# Designing an antibody Fv against an ACB domain-containing protein

The target is a eukaryotic ACB domain-containing protein: MPKTFEEAAAAIKDWNPTNQPSNDDKLTIYALYKQATVGDNNTPRPGMFDLTGKAKHDAWTAKKGLSQEDAKAAYVAEVERQMSVYQ

The starting Fv, numbered sequentially along each chain: VH: EVQLVESGGGLVQPGRSLKLSCLASGSSLSNFNAKWIRQAPGKGLEWVASINNDGSEIYYADTVKGRFTISRDNARNTLYLQMTSLRSEDTALYYCAALDVGRVFDAQEFWGPGTVVTVSS VL: EIVLTQSPTTMAASPGEKVTLNCLASSSVNTITWYQQKSGASPKLWIYGTSNLASGVPNRFSGSGSGTSYSLAISSMEAEDVATYYCLHEGPDSPQTFGAGTKLELK

The predicted pose of the binder on its target:
């Protein structure tokens, strides 16, 4: 079933599968969401004692150049993929 | 269990030098980003210096830049702080702390009990 | 440079009371880390990434905030929570800035 970006974002908010997504899959959803809603990452990179923040920052930075519309489409596809894999 | 133990503190006169050591056990220090944090008597925490796991990134507080050198010897599982041109303001308990670089989403940070440095004329 | 202002400087709470400790940044930051230090002991990582509890931290603790205003909350004070709590910000080139701390006492 196709979903809009807004529907996919709402679905993720309360999604709590028994099998939790891998850390890489969590970062992919985060990065696509940020690219879709903000665009390219222009924030400073976090330092060596904020490992979670650094990983999030780098994942978002790797999406640089993806248009907000293409990021929205990729986000919807990735949400659907993860919800089919993790139950 | 990862443990950190600092040593090398003592009483010294202003202008002298000390070298602090922080020996890690229970894991290889090469898995850790490390830092020195100090606490003057009755005061809060003050960052001194940081070094990443392979030693390629090193940062110093402005108050110690040019006088202190952080280094690591991963083969000996030891972190160092070489302190020169010591001042009374450097008097503190010096902690080493280390963050496991493999634990990105469930941060695990270890602290030693500290070693006392007293700089007094 | 970012300055972290912790308030109150000292706070007393009775067992069972809700406690809120504040950390105000001089300009917007992305995350705040909290440390707990008991008298005579080394600091312990308590809350990282603003809201994530470190291993072994009781669920009565929480962290929140965004922009310039951050807090650590205890839903129900216990005697073992007596400590000084420090907030920390790590800058983009890995300088670390601590707040001056809030001393939490049992009333």
């Amino acid at each position: 079933m196709p979903k809009t970006f807004e529907e996919a974002a709402a679905a993720i908010k309360d999604w709590n599968p028994t099998n939790q997504p891998s850390n890489d899959d969590k970062l992919t959803i985060y990065a696509l969401y940020k690219q879709a809603t903000v665009g390219d990452n222009n924030t400073p990179r976090p330092g060596m004692f904020d490992l979670t923040g650094k990983a999030k920052h780098d994942a978002w930075t790797a999406k640089k150049g993806l248009s907000q519309e293409d990021a929205k489409a990729a986000y919807v596809a990735e949400v659907e993929r993860q919800m089919s894999v993790y139950q | 269990e990862v443990q950190l133990v600092e040593s090398g503190g003592g009483l010294v006169q202003p202008g002298r030098s000390l070298k602090l050591s922080c020996l890690a056990s229970g894991s290889s220090l090469s898995n850790f980003n490390a830092k020195w944090i100090r606490q003057a008597p009755g005061k809060g925490l003050e960052w001194v210096a940081s070094i990443n796991n392979d030693g390629s990134e090193i940062y110093y507080a402005d108050t110690v830049k040019g006088r202190f050198t952080i280094s690591r010897d991963n083969a000996r599982n030891t972190l160092y702080l070489q302190m020169t041109s010591l001042r009374s303001e450097d008097t503190a308990l010096y902690y080493c702390a280390a963050l496991d670089v493999g634990r990105v989403f469930d941060a695990q940070e270890f602290w030693g009990p500290g070693t006392v440095v007293t700089v007094s004329s | 440079e970012i300055v972290l202002t912790q308030s109150p400087t000292t706070m007393a709470a009775s067992p069972g009371e809700k406690v809120t400790l504040n950390c105000l940044a001089s300009s917007s930051v992305n995350t705040i880390t909290w440390y707990q230090q008991k008298s005579g002991a080394s600091p312990k990582l308590w809350i990282y990434g603003t809201s994530n509890l470190a291993s072994g931290v009781p669920n009565r603790f929480s962290g929140s905030g965004s922009g310039t205003s951050y807090s650590l909350a205890i839903s129900s004070m216990e005697a073992e929570d007596v400590a000084t709590y420090y907030c920390l910000h790590e800058g983009p080139d890995s300088p670390q800035t601590f707040g001056a701390g809030t001393k939490l006492e049992l009333k």

All structures and binding outcomes here are computed predictions, not experimental measurements.

## The heavy loops and the light-chain edge

The first step is heavy Asn33Tyr/Gly102Arg/Ala107Ile. Asn33 packs against target Met48 and Phe49 and hydrogen-bonds to the Met48 backbone; the other two make no steady contact. Predicted binding is improved, and all three are kept. Tyr33 trades the backbone bond for one to target Lys54 and reaches Leu51, which Ile107 also contacts, while Arg102 grazes Asn23. Better burial of the hydrophobic Leu51 may explain the gain.

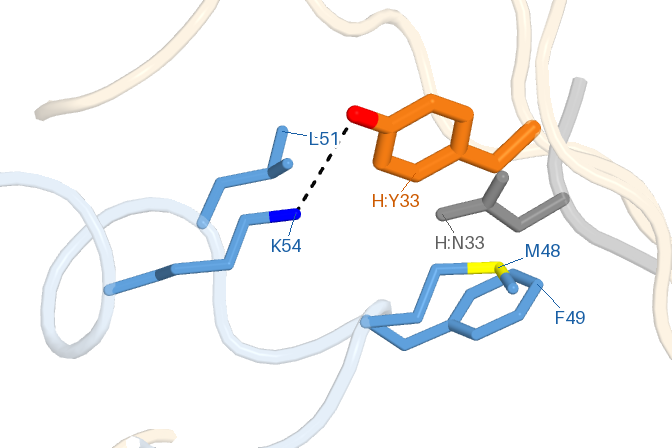
Heavy Asn33Tyr beside target Met48, Phe49, Leu51 and Lys54, with the old side chain gray, the new one orange and the target blue. Here and below, any dashes link polar atoms that lie close in one sampled model; some don't hold up in repeat predictions, and the text doesn't count them.

Next comes light Thr31Lys/Pro92Ser. Thr31 brushes target Asp50, and Pro92 brushes Pro44 and Arg45. Predicted binding is essentially unchanged, so neither is adopted. Lys31 forms a salt bridge with Asp50, perhaps offset by the cost of shedding water, and Ser92 stays peripheral.

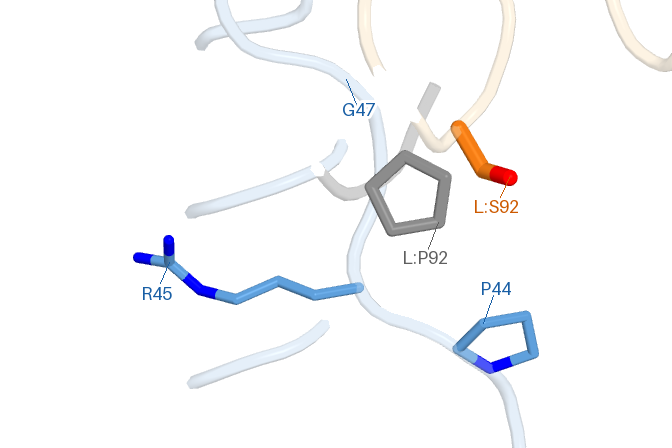
Light Pro92Ser near target Pro44, Arg45 and Gly47.

Heavy Asp100Ser/Ile107Thr alters a residue that skims target Leu51 and one that packs against it. The variant is expected to be a much weaker binder and is dropped. It cannot be placed reliably on the target, so its contacts are unknown. Lost hydrophobic cover or a disturbed CDR-H3 could be responsible.

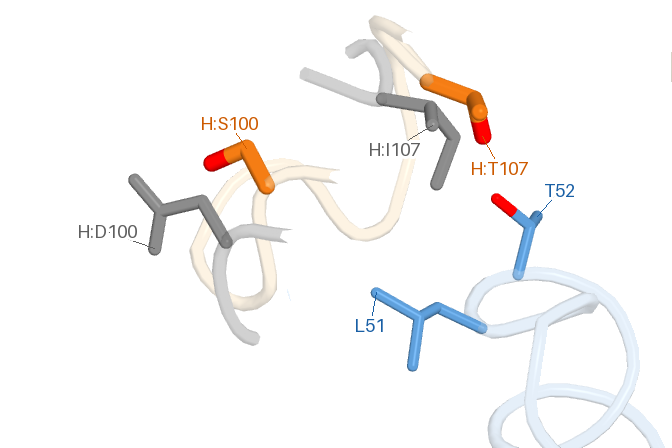
Heavy Asp100Ser/Ile107Thr with target Leu51 and Thr52.

In light Pro92Ser/Pro95Val, the first proline lies loosely against target Pro44 and Arg45, and the second has no steady contact. The pair is predicted to strengthen binding and is carried forward. Ser92 only skims target residues 44–47, and Val95 gains no partner. Contacts do not explain the result, though removing prolines may let CDR-L3 settle differently.

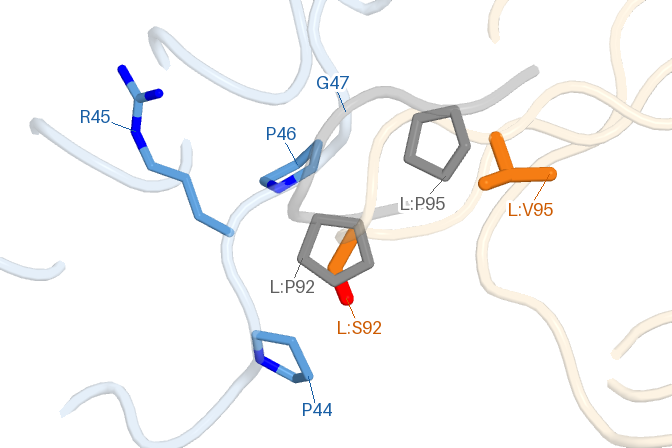
Light Pro92Ser/Pro95Val near target Pro44, Arg45, Pro46 and Gly47.

## The target loop from Gly47 to Thr52

Light Glu90Val/Ser94Val replaces two polar residues. Glu90 packs along this loop and hydrogen-bonds to the backbone of target Met48, Phe49 and Asp50; Ser94 bonds to the Met48 backbone. Predicted binding is sharply reduced, and the pair is discarded. Val90 hardly reaches Phe49, while Val94 packs against Met48. Valine side chains cannot hydrogen-bond, so the loop's backbone probably loses important partners.

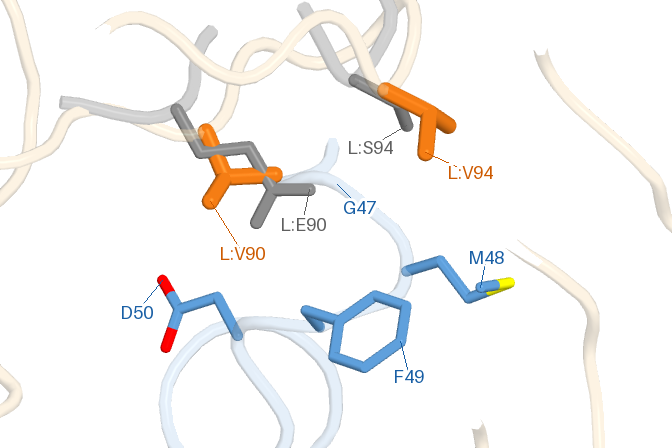
Light Glu90Val/Ser94Val beside target Gly47, Met48, Phe49 and Asp50.

Heavy Leu99Ile/Ile107Trp changes two residues resting on target Leu51, with Leu99 also touching Phe49. This step is predicted to stabilize the complex and gives the best design so far. Ile99 keeps leucine's partners. Trp107 spreads across Asp50 and Leu51 and hydrogen-bonds to Thr52, and heavy Tyr33 bonds to Lys54. Tryptophan's broad ring and hydrogen-bond donor plausibly suit this mixed surface.

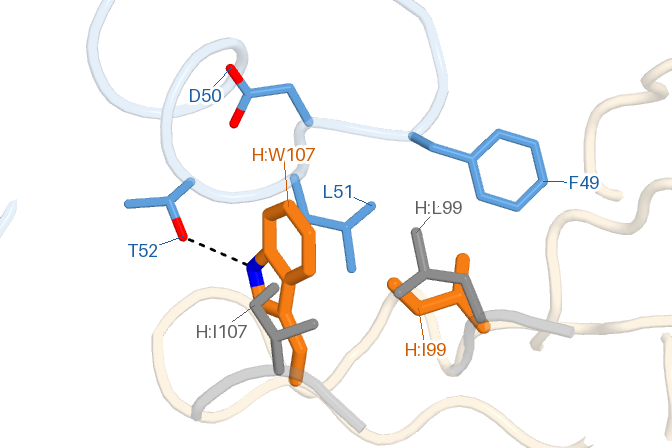
Heavy Leu99Ile/Ile107Trp with target Phe49, Asp50, Leu51 and Thr52.

## CDR-H3 and its neighbors

The following step is heavy Ile99Arg/Phe105Tyr. Ile99 contacts target Phe49 and Leu51, while Phe105 lies against the helical residues Asn23, Lys26, Leu27 and Thr52. Predicted binding is reduced, and neither is kept. Arg99 bonds to the Phe49 backbone but leaves Leu51, as does heavy Trp107; Tyr105 loses Lys26 and Leu27. Added polarity seems a poor exchange for this packing.

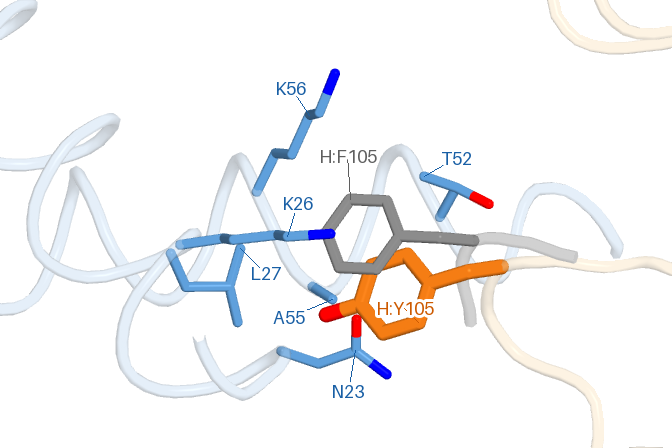
Heavy Phe105Tyr among target Asn23, Lys26, Leu27, Thr52, Ala55 and Lys56.

Heavy Ile99Leu/light Ser92Pro restores two starting residues. Ile99 sits against target Phe49 and Leu51, and Ser92 skims residues 44–47. Predicted binding holds about level, so the best design so far stands. Leu99 has the same partners, and Pro92 packs against Pro44. This hints that heavy Trp107 and light Val95 drove the earlier gains, though neither is tested alone.

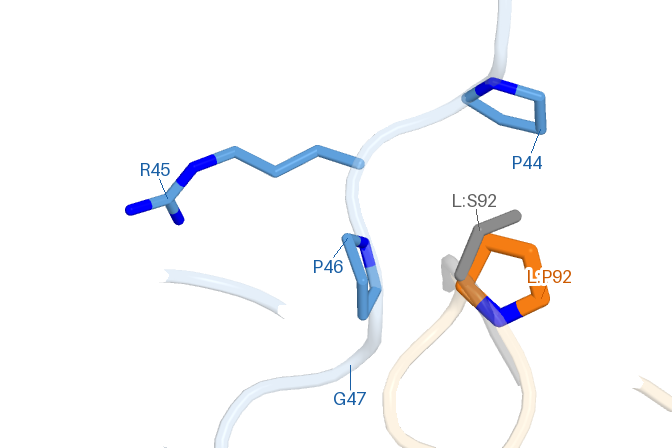
Light Ser92Pro near target Pro44, Arg45, Pro46 and Gly47.

Heavy Val104Pro/Trp107Ile involves two hydrogen-bond partners of target Thr52: the Val104 backbone and Trp107, which also covers Asp50 and Leu51. The pair is predicted to weaken binding and is set aside. Pro104 retains the backbone bond and touches Leu51, but Ile107 contacts Leu51 alone. Losing tryptophan's reach is a likely cause, although proline may also strain the loop.

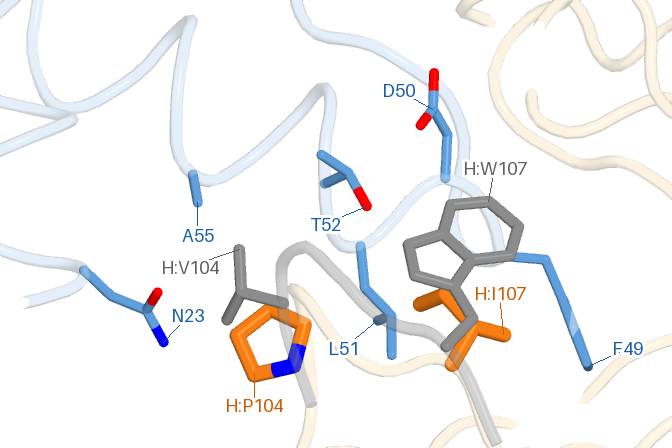
Heavy Val104Pro/Trp107Ile with target Asn23, Phe49, Asp50, Leu51, Thr52 and Ala55.

Heavy Ile51Gly/Tyr59Asn/light Ser94Val centers on target Met48, which Ile51 grazes, Tyr59 packs against and Ser94 hydrogen-bonds to. Predicted binding falls steeply, and the set is rejected. All three replacements make only glancing contact with Met48. Its enclosure probably opens up, and glycine may loosen CDR-H2.

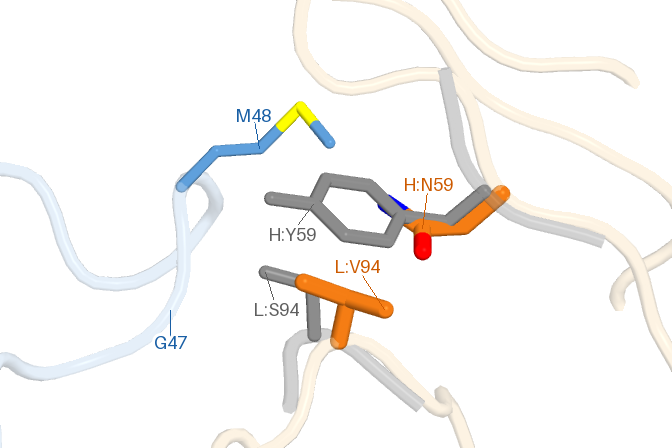
Heavy Tyr59Asn/light Ser94Val beside target Gly47 and Met48.

In heavy Val104Ser/light Thr31Arg, the valine bonds through its backbone to target Thr52, and the threonine just reaches Asp50. The combination is predicted to destabilize the complex greatly and is not retained. Ser104 adds backbone bonding to Thr52 and contact with Leu51, and Arg31 forms a salt bridge with Asp50. Heavy Phe105 loses Lys26 and light Glu90 loses packing on Met48, but the contacts do not clearly explain so large a drop.

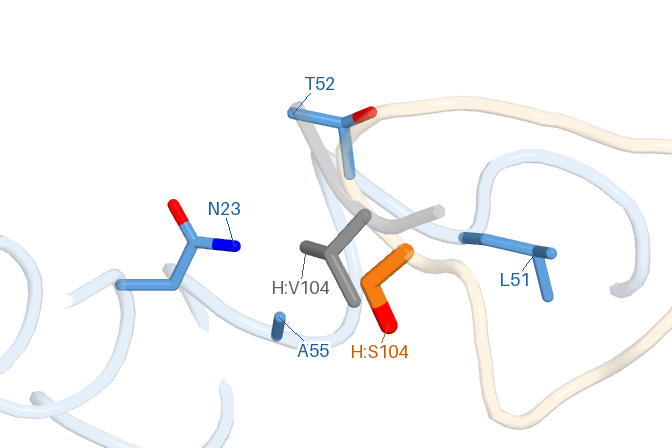
Heavy Val104Ser with target Asn23, Leu51, Thr52 and Ala55.

## Heavy-chain contacts with the target loop and helices

Next is heavy Tyr33Ser/Glu57Tyr/Val104Leu. Tyr33 spans target Met48, Phe49, Leu51 and Lys54, Glu57 grazes Met48, and the Val104 backbone bonds to Thr52. Predicted binding is about the same, and the best design so far remains. Ser33 keeps only Met48 and Phe49, while Tyr57 and Leu104 repeat their predecessors' contacts. Tyr33 therefore seems dispensable here, unless the other substitutions compensate.

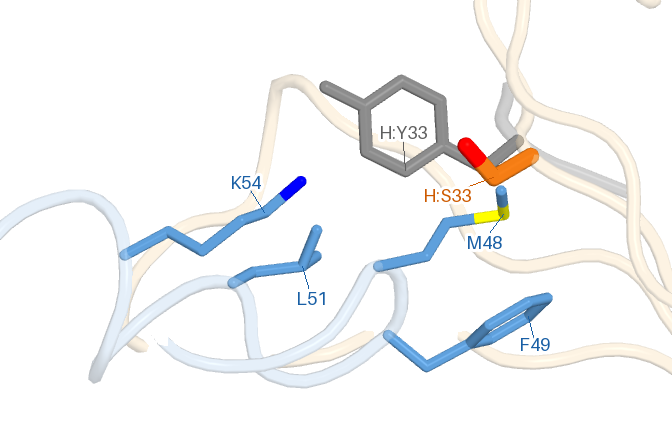
Heavy Tyr33Ser beside target Met48, Phe49, Leu51 and Lys54.

Heavy Tyr33Asn/Val104Ile/Trp107Pro revisits that tyrosine and valine, along with the tryptophan covering target Asp50, Leu51 and Thr52. The result is expected to be a weaker binder and is dropped. Asn33 recovers its original contacts and Ile104 reaches Ala55, but Pro107 has no steady partner. Since the previous step tolerates changes at 33 and 104, losing Trp107 is the likeliest cause.

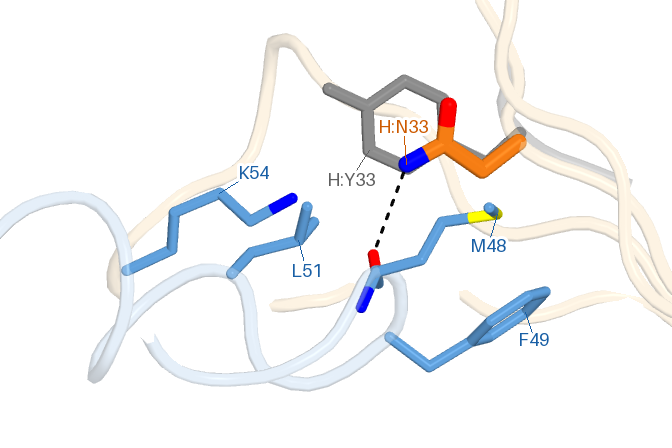
Heavy Tyr33Asn beside target Met48, Phe49, Leu51 and Lys54.

In heavy Ile51Met/Asn52Leu/Asp100Asn, Ile51 brushes target Met48, Asn52 packs against it, and Asp100 skims Leu51. These substitutions are predicted to weaken binding and are not adopted. Leu52 contacts both Met48 and Phe49, while Met51 and Asn100 stay marginal. However, heavy Tyr33 loses Met48, and heavy Lys35 and Ile99 lose Phe49. The new side chains may displace existing packing, or CDR-H3 may depend on the charge of Asp100.

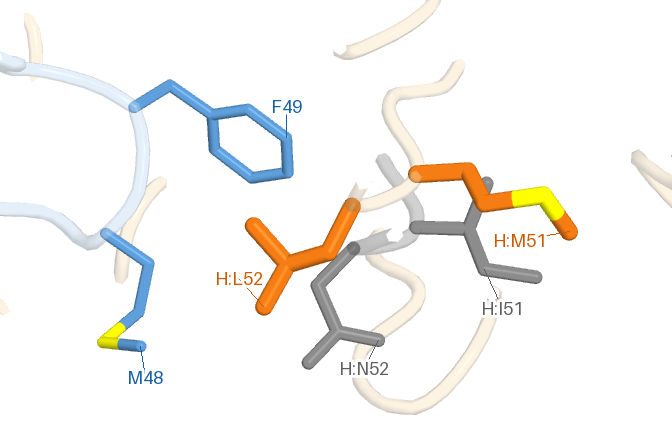
Heavy Ile51Met/Asn52Leu near target Met48 and Phe49.

Heavy Val101Leu/Phe105Leu changes a residue grazing target Leu51 and the ring that lies against Asn23, Lys26, Leu27 and Thr52. Predicted binding is greatly reduced, and the pair is discarded. Leu101 remains marginal, Leu105 misses Leu27, and heavy Asn52 loses Met48. Tyr105 also loses Leu27, suggesting that phenylalanine fits this site particularly well, though neither replacement is isolated.

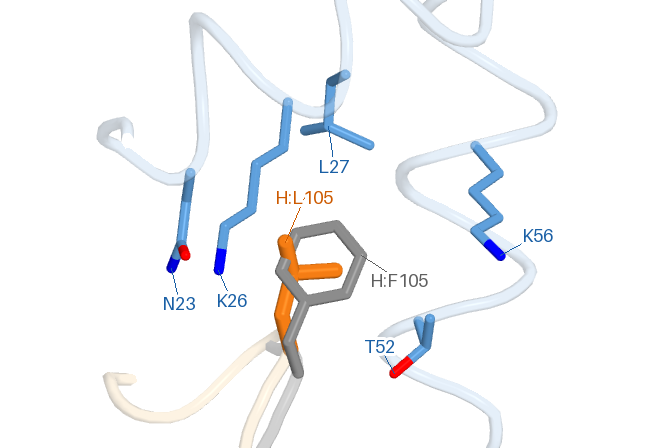
Heavy Phe105Leu among target Asn23, Lys26, Leu27, Thr52 and Lys56.

## What the target asks of a binder

The best design overall carries heavy Asn33Tyr/Leu99Ile/Gly102Arg/Ala107Trp and light Pro92Ser/Pro95Val. It has a confidently modelled interface and is predicted to bind much more strongly than the starting Fv.

Its sequence is: VH: EVQLVESGGGLVQPGRSLKLSCLASGSSLSNFYAKWIRQAPGKGLEWVASINNDGSEIYYADTVKGRFTISRDNARNTLYLQMTSLRSEDTALYYCAAIDVRRVFDWQEFWGPGTVVTVSS VL: EIVLTQSPTTMAASPGEKVTLNCLASSSVNTITWYQQKSGASPKLWIYGTSNLASGVPNRFSGSGSGTSYSLAISSMEAEDVATYYCLHEGSDSVQTFGAGTKLELK

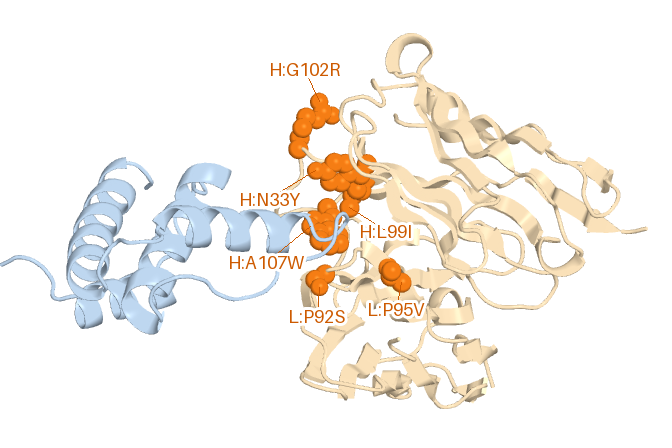
The final complex, with the target pale blue, the binder pale orange and side chains that differ from the start as orange spheres.

The predictions favor a binder that surrounds the hydrophobic side chains of target Met48, Phe49 and Leu51 while hydrogen-bonding to the loop's backbone. Light Glu90 and Ser94 provide those polar partners. Heavy Ser50, Asn52 and Tyr59 enclose Met48, heavy Lys35 meets Phe49, and isoleucine or leucine at heavy 99 bridges Phe49 and Leu51. Tyrosine at heavy 33 extends this cover but appears replaceable.

In CDR-H3, the predictions favor tryptophan at 107 for target Asp50, Leu51 and Thr52, phenylalanine at 105 for the helical patch around Leu27, and valine or leucine at 104, whose backbone bonds to Thr52. Valine at light 95 may help indirectly.

They disfavor combinations that remove the light chain's backbone-binding groups, shrink heavy 59, 105 or 107, make heavy 99, 104 or 105 more polar, or replace heavy Ile51 or Asp100. A salt bridge from light 31 to target Asp50 brings no predicted gain in either combination tried.